The target is a cyclase/dehydrase from Exiguobacterium, possibly one domain of the full protein: MRRFDVESTYDTTVDSLWDLLQDASLLTKLTKFPKVRLVGDGASVEGNEVKLFVGVGPVELPWNSAITVVGNQAFCDQGKRLPFPFKRFTHVHRVESRDGKAVMIDEVTFDSYVPNILVEYFVLRPMFQERTRAFQKTLNS
The starting binder is a nanobody (VHH), numbered, like the target, sequentially along the chain shown: QVQLQESGGGLVQAGGSLRLSCAASGSIDDFDIMTWYRQAPGKQREWVATMFVAISTYYASSVEGRFTLSRDNAKNTVYLQMNSLKPEDTAVYYCNLADVDGRYWGQGTQVTVSS

Predicted starting complex, target first:
Amino acid sequence: MRRFDVESTYDTTVDSLWDLLQDASLLTKLTKFPKVRLVGDGASVEGNEVKLFVGVGPVELPWNSAITVVGNQAFCDQGKRLPFPFKRFTHVHRVESRDGKAVMIDEVTFDSYVPNILVEYFVLRPMFQERTRAFQKTLNS
Amino acid sequence: QVQLQESGGGLVQAGGSLRLSCAASGSIDDFDIMTWYRQAPGKQREWVATMFVAISTYYASSVEGRFTLSRDNAKNTVYLQMNSLKPEDTAVYYCNLADVDGRYWGQGTQVTVSS
Repeated sequence: MRRFDVESTYDTTVDSLWDLLQDASLLTKLTKFPKVRLVGDGASVEGNEVKLFVGVGPVELPWNSAITVVGNQAFCDQGKRLPFPFKRFTHVHRVESRDGKAVMIDEVTFDSYVPNILVEYFVLRPMFQERTRAFQKTLNS
Repeated sequence: QVQLQESGGGLVQAGGSLRLSCAASGSIDDFDIMTWYRQAPGKQREWVATMFVAISTYYASSVEGRFTLSRDNAKNTVYLQMNSLKPEDTAVYYCNLADVDGRYWGQGTQVTVSS
């Protein structure tokens, strides 16, 4: 089991960042990597299952997440069906205001069939960096 | 199916402490999310604290610094330690445990804080 955090800052309001986060269809449209196809309802609301297919070379693999909402400014996705190499994936999305800007804190715990440190640094951190780029492009005025 | 039972509620004077327990009928090892809610009469249910196991524990701003969520897997029990209680903490407190497949609720325990 491996834990890590990613923090990112946006020149916008907490409410604007929160609204973007809660819609997986917007996330999948804004990022270039990885390729993601949403099936059905992409809202990150209490009790929803967000169903994605993630492109891996010539194939798509399922990534289904159960959503738990915590207060008004955090939600958790728990991997219910995960693509190789993941065994477990739990991700809390938390937002807060800091110095007049919106801050997103991604808190991740996962386990994989391959060395976790390789998955963190070659897969997950690049995905979060791409999301940060895309969200900053969308939200920073 | 896991059944949950809260206990430890009661009447306490402002400034006092209570420890709530949420006892499960089976193992809690597979639950990744452990939450306390509360509901005062005539109000909507309010989030109090959540533990995301192996990640972190979060508290509502109204209770942060006063309440502590913990667990004991050997006893299949989740706890809410409540210190420096205020009259506005008066409510029925509910335990919720969740895994990827479902959510399980207790029936609640009454906490009353007198001024």
Every structure and every binding outcome described here came out of a structure prediction model, and none of them was measured in a laboratory.

The first step made two substitutions together, Ile33Ala/Ile55Thr. Ile33, in the binder's CDR1, rested against the target's Thr68 and Gln78. Ile55, in CDR2, lay against the target's Thr90, Val92 and Thr109, while its backbone hydrogen-bonded to the target's Arg3. Binding to the target after Ile33Ala/Ile55Thr was predicted, tentatively, to be reduced, so the starting design remained the current lead. The model did not settle on a reliable placement for either new residue. Both substitutions trimmed greasy bulk, and threonine also brought a polar group, so weaker nonpolar contact is a plausible inference. The two effects cannot be separated.

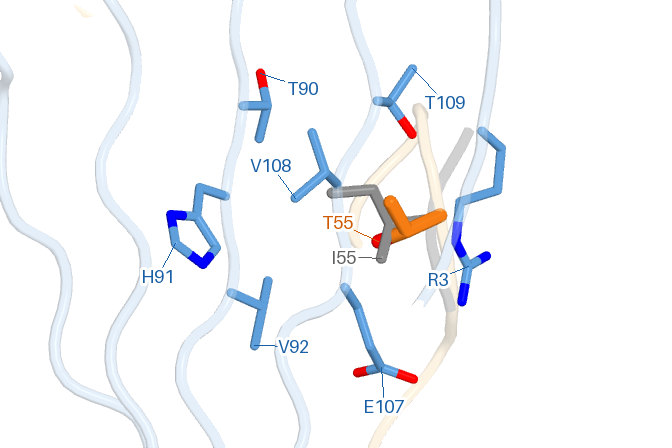
Close-up of Ile55Thr laid onto the earlier design's pose, with the old side chain in gray, the new one in orange and the target's Arg3, Thr90, His91, Val92, Glu107, Val108 and Thr109 in blue. Each close-up shows one of several predicted models, with close polar atoms joined by dashes; only those that persist from model to model count as bonds in the text.

The next step was a single substitution in CDR3, Arg103Lys. The binder's Arg103 formed a salt bridge with the target's Glu46, and its side chain also hydrogen-bonded to Thr68 and to the backbone of Ile67. On this prediction, Arg103Lys would make binding weaker, and the arginine stayed. No dependable contacts could be read for Lys103. Lysine keeps the positive charge but has fewer groups for hydrogen bonding, so the likely inference is that charge alone did not replace everything arginine was doing.

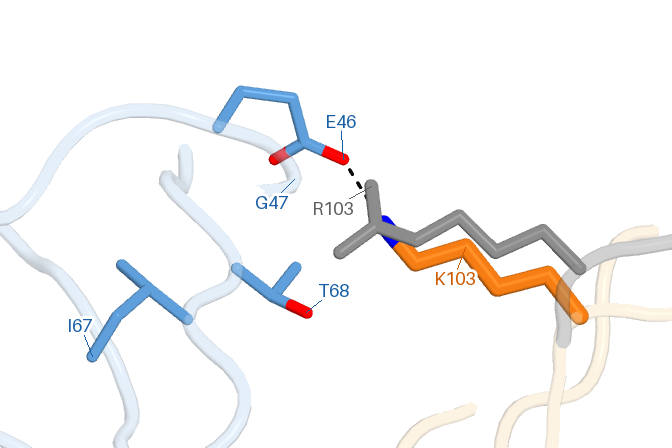
Close-up of Arg103Lys with the target's Glu46, Gly47, Ile67 and Thr68.

Ile33Leu/Ala54Asp followed, again on the starting design. Ile33 was the CDR1 residue against Thr68 and Gln78. Ala54, in CDR2, offered a backbone hydrogen bond to the target's Thr109. As a result of Ile33Leu/Ala54Asp, affinity toward the target was predicted to be lost, and neither substitution was kept. The new residues had no trustworthy pose. Leucine is about as large and as nonpolar as isoleucine, whereas aspartate puts a negative charge where there had been only a methyl group. The second is the greater chemical change, but this step could not show which one did the harm.

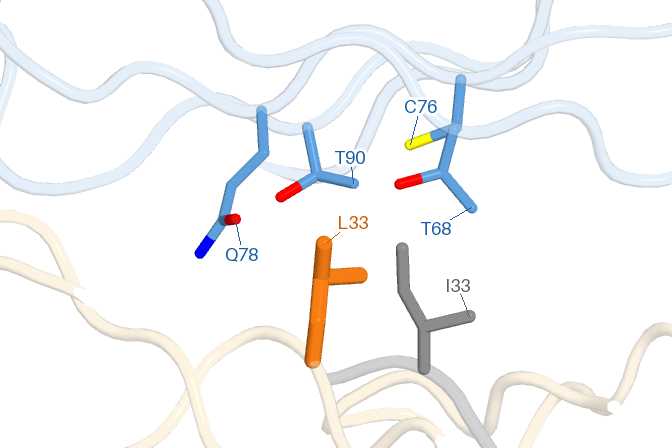
Close-up of Ile33Leu with the target's Thr68, Cys76, Gln78 and Thr90.

Ser56Glu changed another CDR2 residue. The binder's Ser56 sat at the margin of the interface, making only slight contact with the target's Arg3 and Glu107. For the binder in complex with the target, the Ser56Glu variant was predicted to be an affinity-reducing change, and the current lead stood. The position of Glu56 was not resolved with confidence. A glutamate here could be drawn to Arg3 but repelled by Glu107, and the outcome would fit the repulsion mattering more. That is an inference from charge alone.

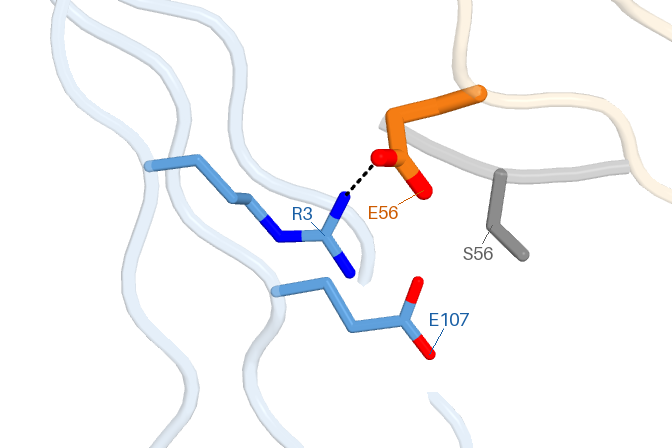
Close-up of Ser56Glu with the target's Arg3 and Glu107.

The next pair was Asp32Val/Ala54Asn. Asp32, in CDR1, hydrogen-bonded to the target's Gln78 and formed a salt bridge with its Arg88. Ala54 made the backbone hydrogen bond to Thr109 described above. The effect of Asp32Val/Ala54Asn on binding, judged against the current lead, was predicted to be a reduction, so both original residues remained. Neither new side chain was placed confidently. Valine can form neither a salt bridge nor a side-chain hydrogen bond, which probably contributed, although the asparagine at position 54 may also have cost something.

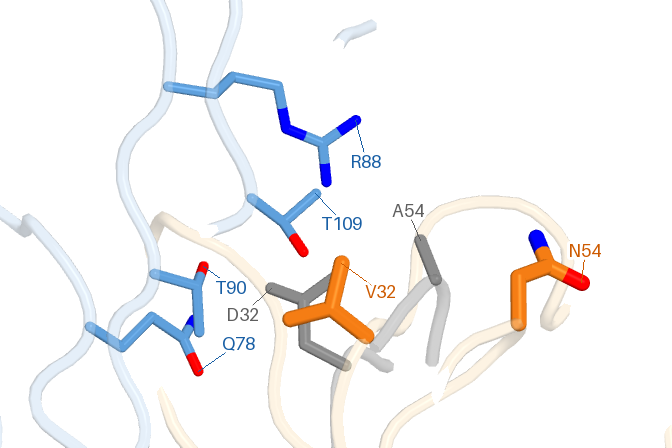
Close-up of Asp32Val and Ala54Asn with the target's Gln78, Arg88, Thr90 and Thr109.

Asp32Leu then tested position 32 on its own. The residue being replaced was the same aspartate, with its polar links to Gln78 and Arg88. Binding to the target after Asp32Leu was predicted, tentatively, to be reduced, and the current lead was again unchanged. Leu32 had no reliable pose either. Like valine, leucine is nonpolar and cannot serve these polar partners. Here nothing else had changed, so the predicted loss belongs to this substitution, though the chemical reason is still inferred.

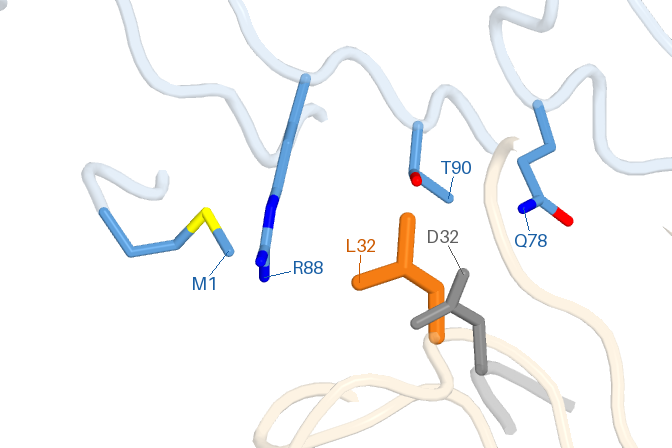
Close-up of Asp32Leu with the target's Met1, Gln78, Arg88 and Thr90.

Phe52Val came next, in the middle of CDR2. The binder's Phe52 lay against a nonpolar patch of the target formed by Val70, Cys76 and Val92. On this prediction, Phe52Val would make binding far stronger, and Val52 was carried forward into a new current lead. The contacts do not readily explain so large a gain. Val52 kept only Val92 as a clear neighbor, and the backbone hydrogen bond from Ala54 to Thr109 was no longer seen. One possible inference is that the smaller side chain relieved crowding without giving up nonpolar character.

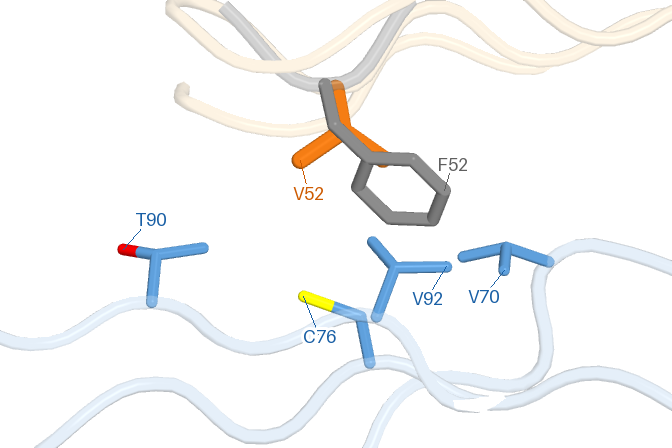
Close-up of Phe52Val with the target's Val70, Cys76, Thr90 and Val92.

With Val52 in place, Asp32Asn returned to CDR1. In this lead the binder's Asp32 hydrogen-bonded to Gln78, and its earlier salt bridge with Arg88 was no longer listed. As a result of Asp32Asn, affinity toward the target was predicted to be gained, and Asn32 joined Val52 in the current lead. Asn32 itself made only slight contact with Gln78. Around it, the binder's Asp29 took up a salt bridge with Arg88, and Asp30 and Phe31 met the target's Met1. In exchange, Ile55 lost its backbone hydrogen bond to Arg3 and its contact with Thr109, and Asp101 lost a salt bridge with Lys80. Asparagine drops the charge but stays polar, unlike valine or leucine, and that may have suited the spot while leaving Arg88 to Asp29.

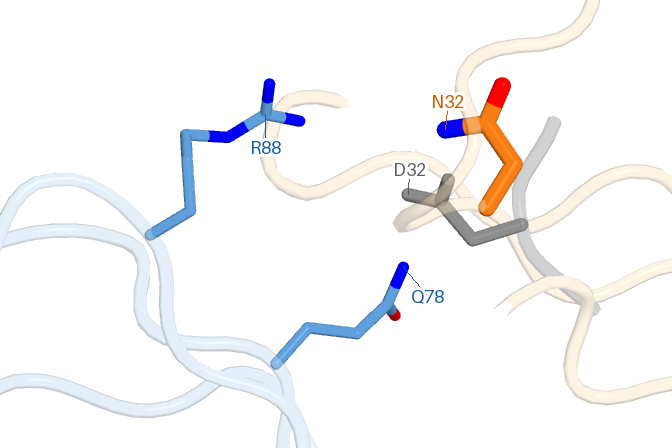
Close-up of Asp32Asn with the target's Gln78 and Arg88.

Val53Ile/Val100Pro paired a CDR2 substitution with one in CDR3. The binder's Val53 had no steady contact with the target, while Val100 rested on Gln78 and Lys80. For the binder in complex with the target, the Val53Ile/Val100Pro variant was predicted to be an affinity-enhancing change, and both residues entered the current lead. Ile53 still had no steady contact. Pro100 kept Gln78 and Lys80 and added Gly79 between them. That slightly broader nonpolar contact may have helped, but the two substitutions were never tried apart, so neither can be given the credit.

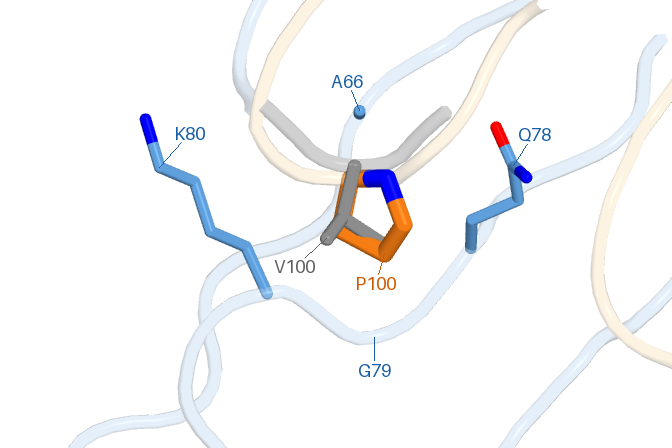
Close-up of Val100Pro with the target's Ala66, Gln78, Gly79 and Lys80.

Asn32Gln/Ile55Tyr was tried on this updated lead. Asn32 still only grazed Gln78. Ile55 now lay across the target's Thr90, His91, Val92, Glu107 and Val108. The effect of Asn32Gln/Ile55Tyr on binding, judged against the current lead, was predicted to be a large reduction, so neither was kept. Gln32 touched Gln78 as lightly as asparagine had. Tyr55 moved to Arg3, Phe4, Glu107 and Val108, and its side chain hydrogen-bonded to the backbone of Phe4 and Asp5. Several new polar links appeared nearby, yet the prediction worsened. The bulkier tyrosine gave up Thr90, His91 and Val92, a possible reason, but the glutamine cannot be excluded.

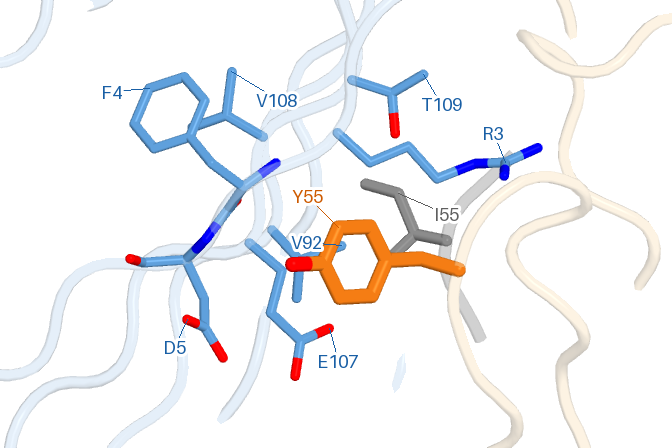
Close-up of Ile55Tyr with the target's Arg3, Phe4, Asp5, Val92, Glu107, Val108 and Thr109.

Asp29Met/Asp101Gln replaced two acidic residues of the binder. Asp29, in CDR1, held the salt bridge with Arg88, and Asp101, in CDR3, lightly touched Lys80. Binding to the target after Asp29Met/Asp101Gln was predicted, tentatively, to be greatly reduced, and both aspartates stayed. Met29 found no steady partner, and Gln101 touched Lys80 no more than before. Phe31 also lost contact with Phe89, while Ile55 exchanged His91 for Thr109. Loss of the charge pairing with Arg88 is the likeliest inference, with the caveat that a second negative charge, near Lys80, disappeared at the same time.

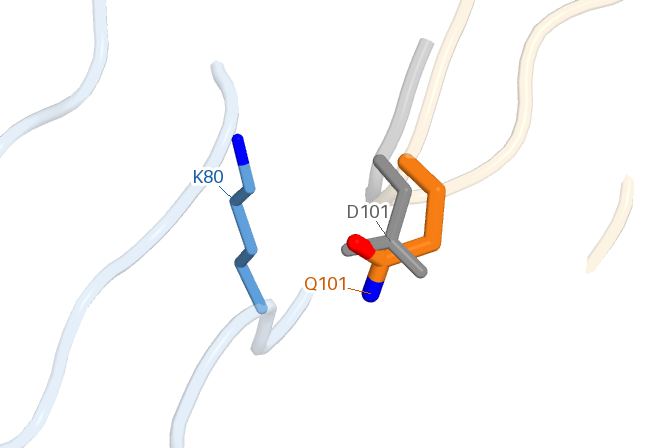
Close-up of Asp101Gln with the target's Lys80.

Asp30Thr/Ile55Leu was next. The binder's Asp30 barely reached the target's Met1, and Ile55 covered the same five residues as before. On this prediction, Asp30Thr/Ile55Leu would make binding weaker, and the current lead held. Thr30 made firmer contact with Met1. Leu55 added Arg3 and Thr109 to its neighbors, gained a backbone hydrogen bond to Arg3, and gave up only His91. Contacts that look this favorable do not explain the loss, and the pairing hides which residue was responsible.

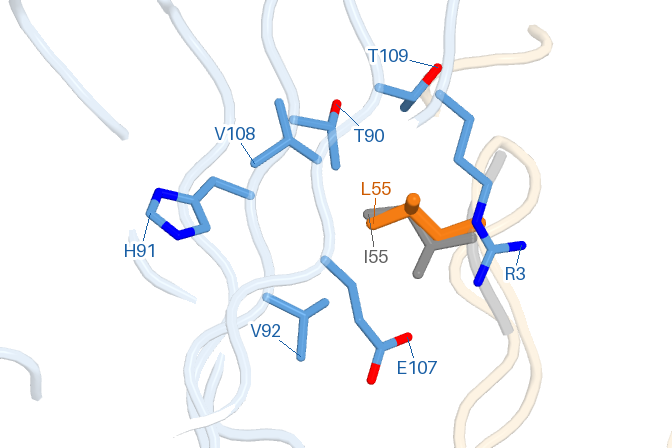
Close-up of Ile55Leu with the target's Arg3, Thr90, His91, Val92, Glu107, Val108 and Thr109.

Phe31Met/Thr50Tyr altered CDR1 and CDR2 together. The binder's Phe31 was in the thick of the interface, touching Met1, Arg88, Phe89, Thr90, Thr109 and Phe110, with a backbone hydrogen bond to Gln78. Thr50 sat on Val70. As a result of Phe31Met/Thr50Tyr, a large part of the affinity toward the target was predicted to be lost, and neither was adopted. Met31 met the same six residues, but its backbone bonded to Thr90 instead of Gln78. Tyr50 gained Val92 and a hydrogen bond to Glu107, while Ile33 lost Thr68 and Val52 lost Cys76 and Val92. Loss of the aromatic ring at 31 or too much bulk at 50 could each be to blame.

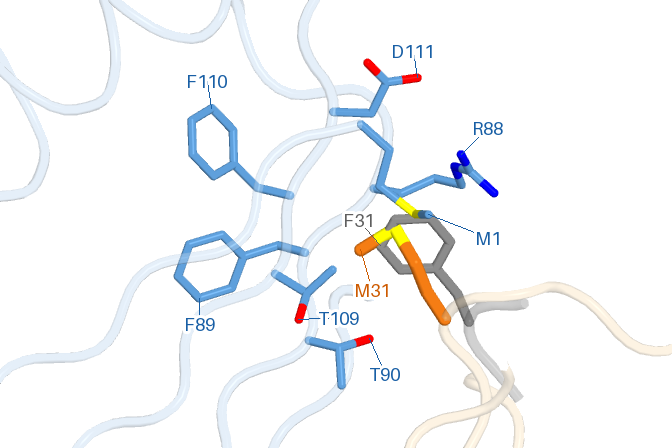
Close-up of Phe31Met with the target's Met1, Arg88, Phe89, Thr90, Thr109, Phe110 and Asp111.

Ala54Trp tested the CDR2 alanine alone. In this lead Ala54 again made its backbone hydrogen bond to Thr109 and also lay against that residue. For the binder in complex with the target, the Ala54Trp variant was predicted to be an affinity-reducing change, and alanine was retained. Trp54 reached Met1, and its backbone bonded to Arg3 rather than Thr109. Ile55 picked up Thr109 but lost His91. Tryptophan is far larger than alanine, so it probably forced this part of CDR2 to shift.

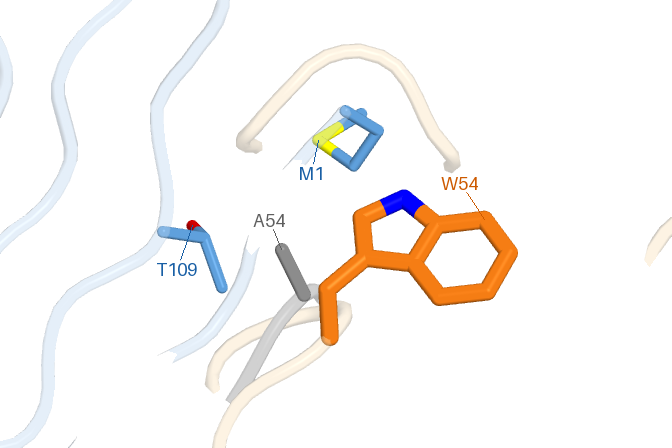
Close-up of Ala54Trp with the target's Met1 and Thr109.

The last step, Arg103Phe, went back to the CDR3 arginine, which still had its salt bridge with Glu46 and its hydrogen bonds to Thr68 and the backbone of Ile67. The effect of Arg103Phe on binding, judged against the current lead, was predicted to be a reduction, so the arginine remained. Phe103 lay against Glu46 and Gly47 but kept none of the polar links. An uncharged aromatic ring cannot answer Glu46's negative charge, which is the probable reason.

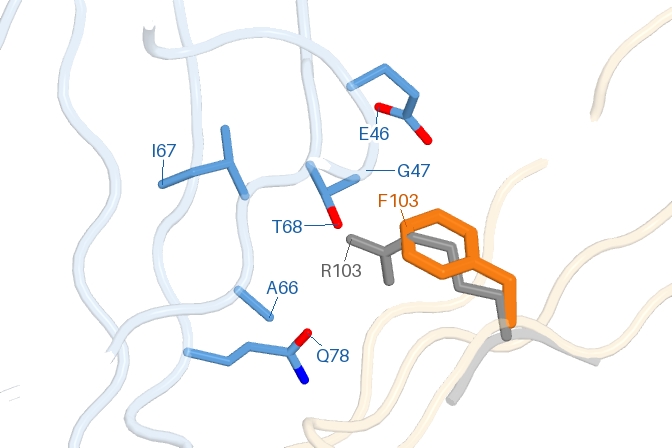
Close-up of Arg103Phe with the target's Glu46, Gly47, Ala66, Ile67, Thr68 and Gln78.

The best design overall was therefore the one carrying Phe52Val, Asp32Asn, Val53Ile and Val100Pro, predicted to bind far better than the starting nanobody: QVQLQESGGGLVQAGGSLRLSCAASGSIDDFNIMTWYRQAPGKQREWVATMVIAISTYYASSVEGRFTLSRDNAKNTVYLQMNSLKPEDTAVYYCNLADPDGRYWGQGTQVTVSS

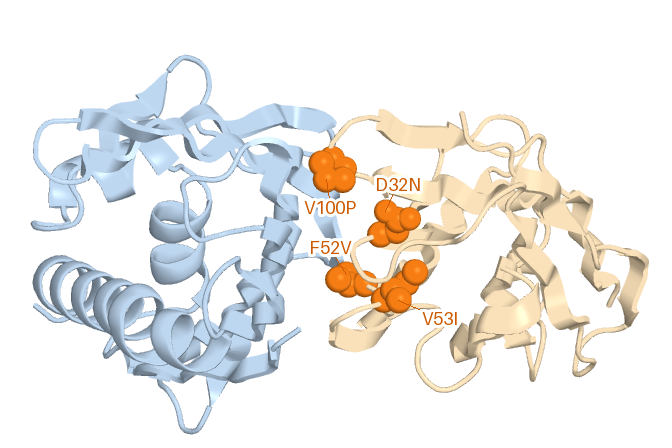
The whole final complex, with the target in pale blue, the binder in pale orange and the side chains that differ from the start as orange spheres.

Taken together, the predictions favor a binder that matches a largely nonpolar strand surface in its center and places a few charges precisely around it. In CDR2, position 52 favors a compact nonpolar side chain: valine beside Cys76 and Val92 was preferred to phenylalanine. Position 55 appears to favor isoleucine against Thr90, His91, Val92, Glu107 and Val108. Threonine, tyrosine and leucine all came with losses, though each had a companion substitution. Position 54 favors a small residue, since tryptophan alone was worse, and aspartate and asparagine fared poorly in pairs. Position 56, near Arg3 and Glu107, is best not made glutamate.

In CDR1, position 32 favors a polar but uncharged side chain near Gln78. Asparagine improved on aspartate, leucine was worse, and valine was worse in a pair. Asp29 seems worth keeping for Arg88, and Phe31 for its broad contact with the target, but both were tested only in combination. Ile33 likewise looks worth keeping beside Thr68, Cys76 and Gln78.

In CDR3, position 103 favors arginine specifically, for both its charge toward Glu46 and its hydrogen bonds to Ile67 and Thr68. Neither lysine nor phenylalanine sufficed. Proline at 100 is a reasonable choice against Gln78, Gly79 and Lys80, with its share of the gain unproven.

The wider caution is that adding contacts did not reliably help. Tyrosine at 55 and at 50 both brought new ones in variants predicted to be far worse, while the smaller valine at 52 touched less and was predicted to be far better. On this surface the predictions favor fit over bulk.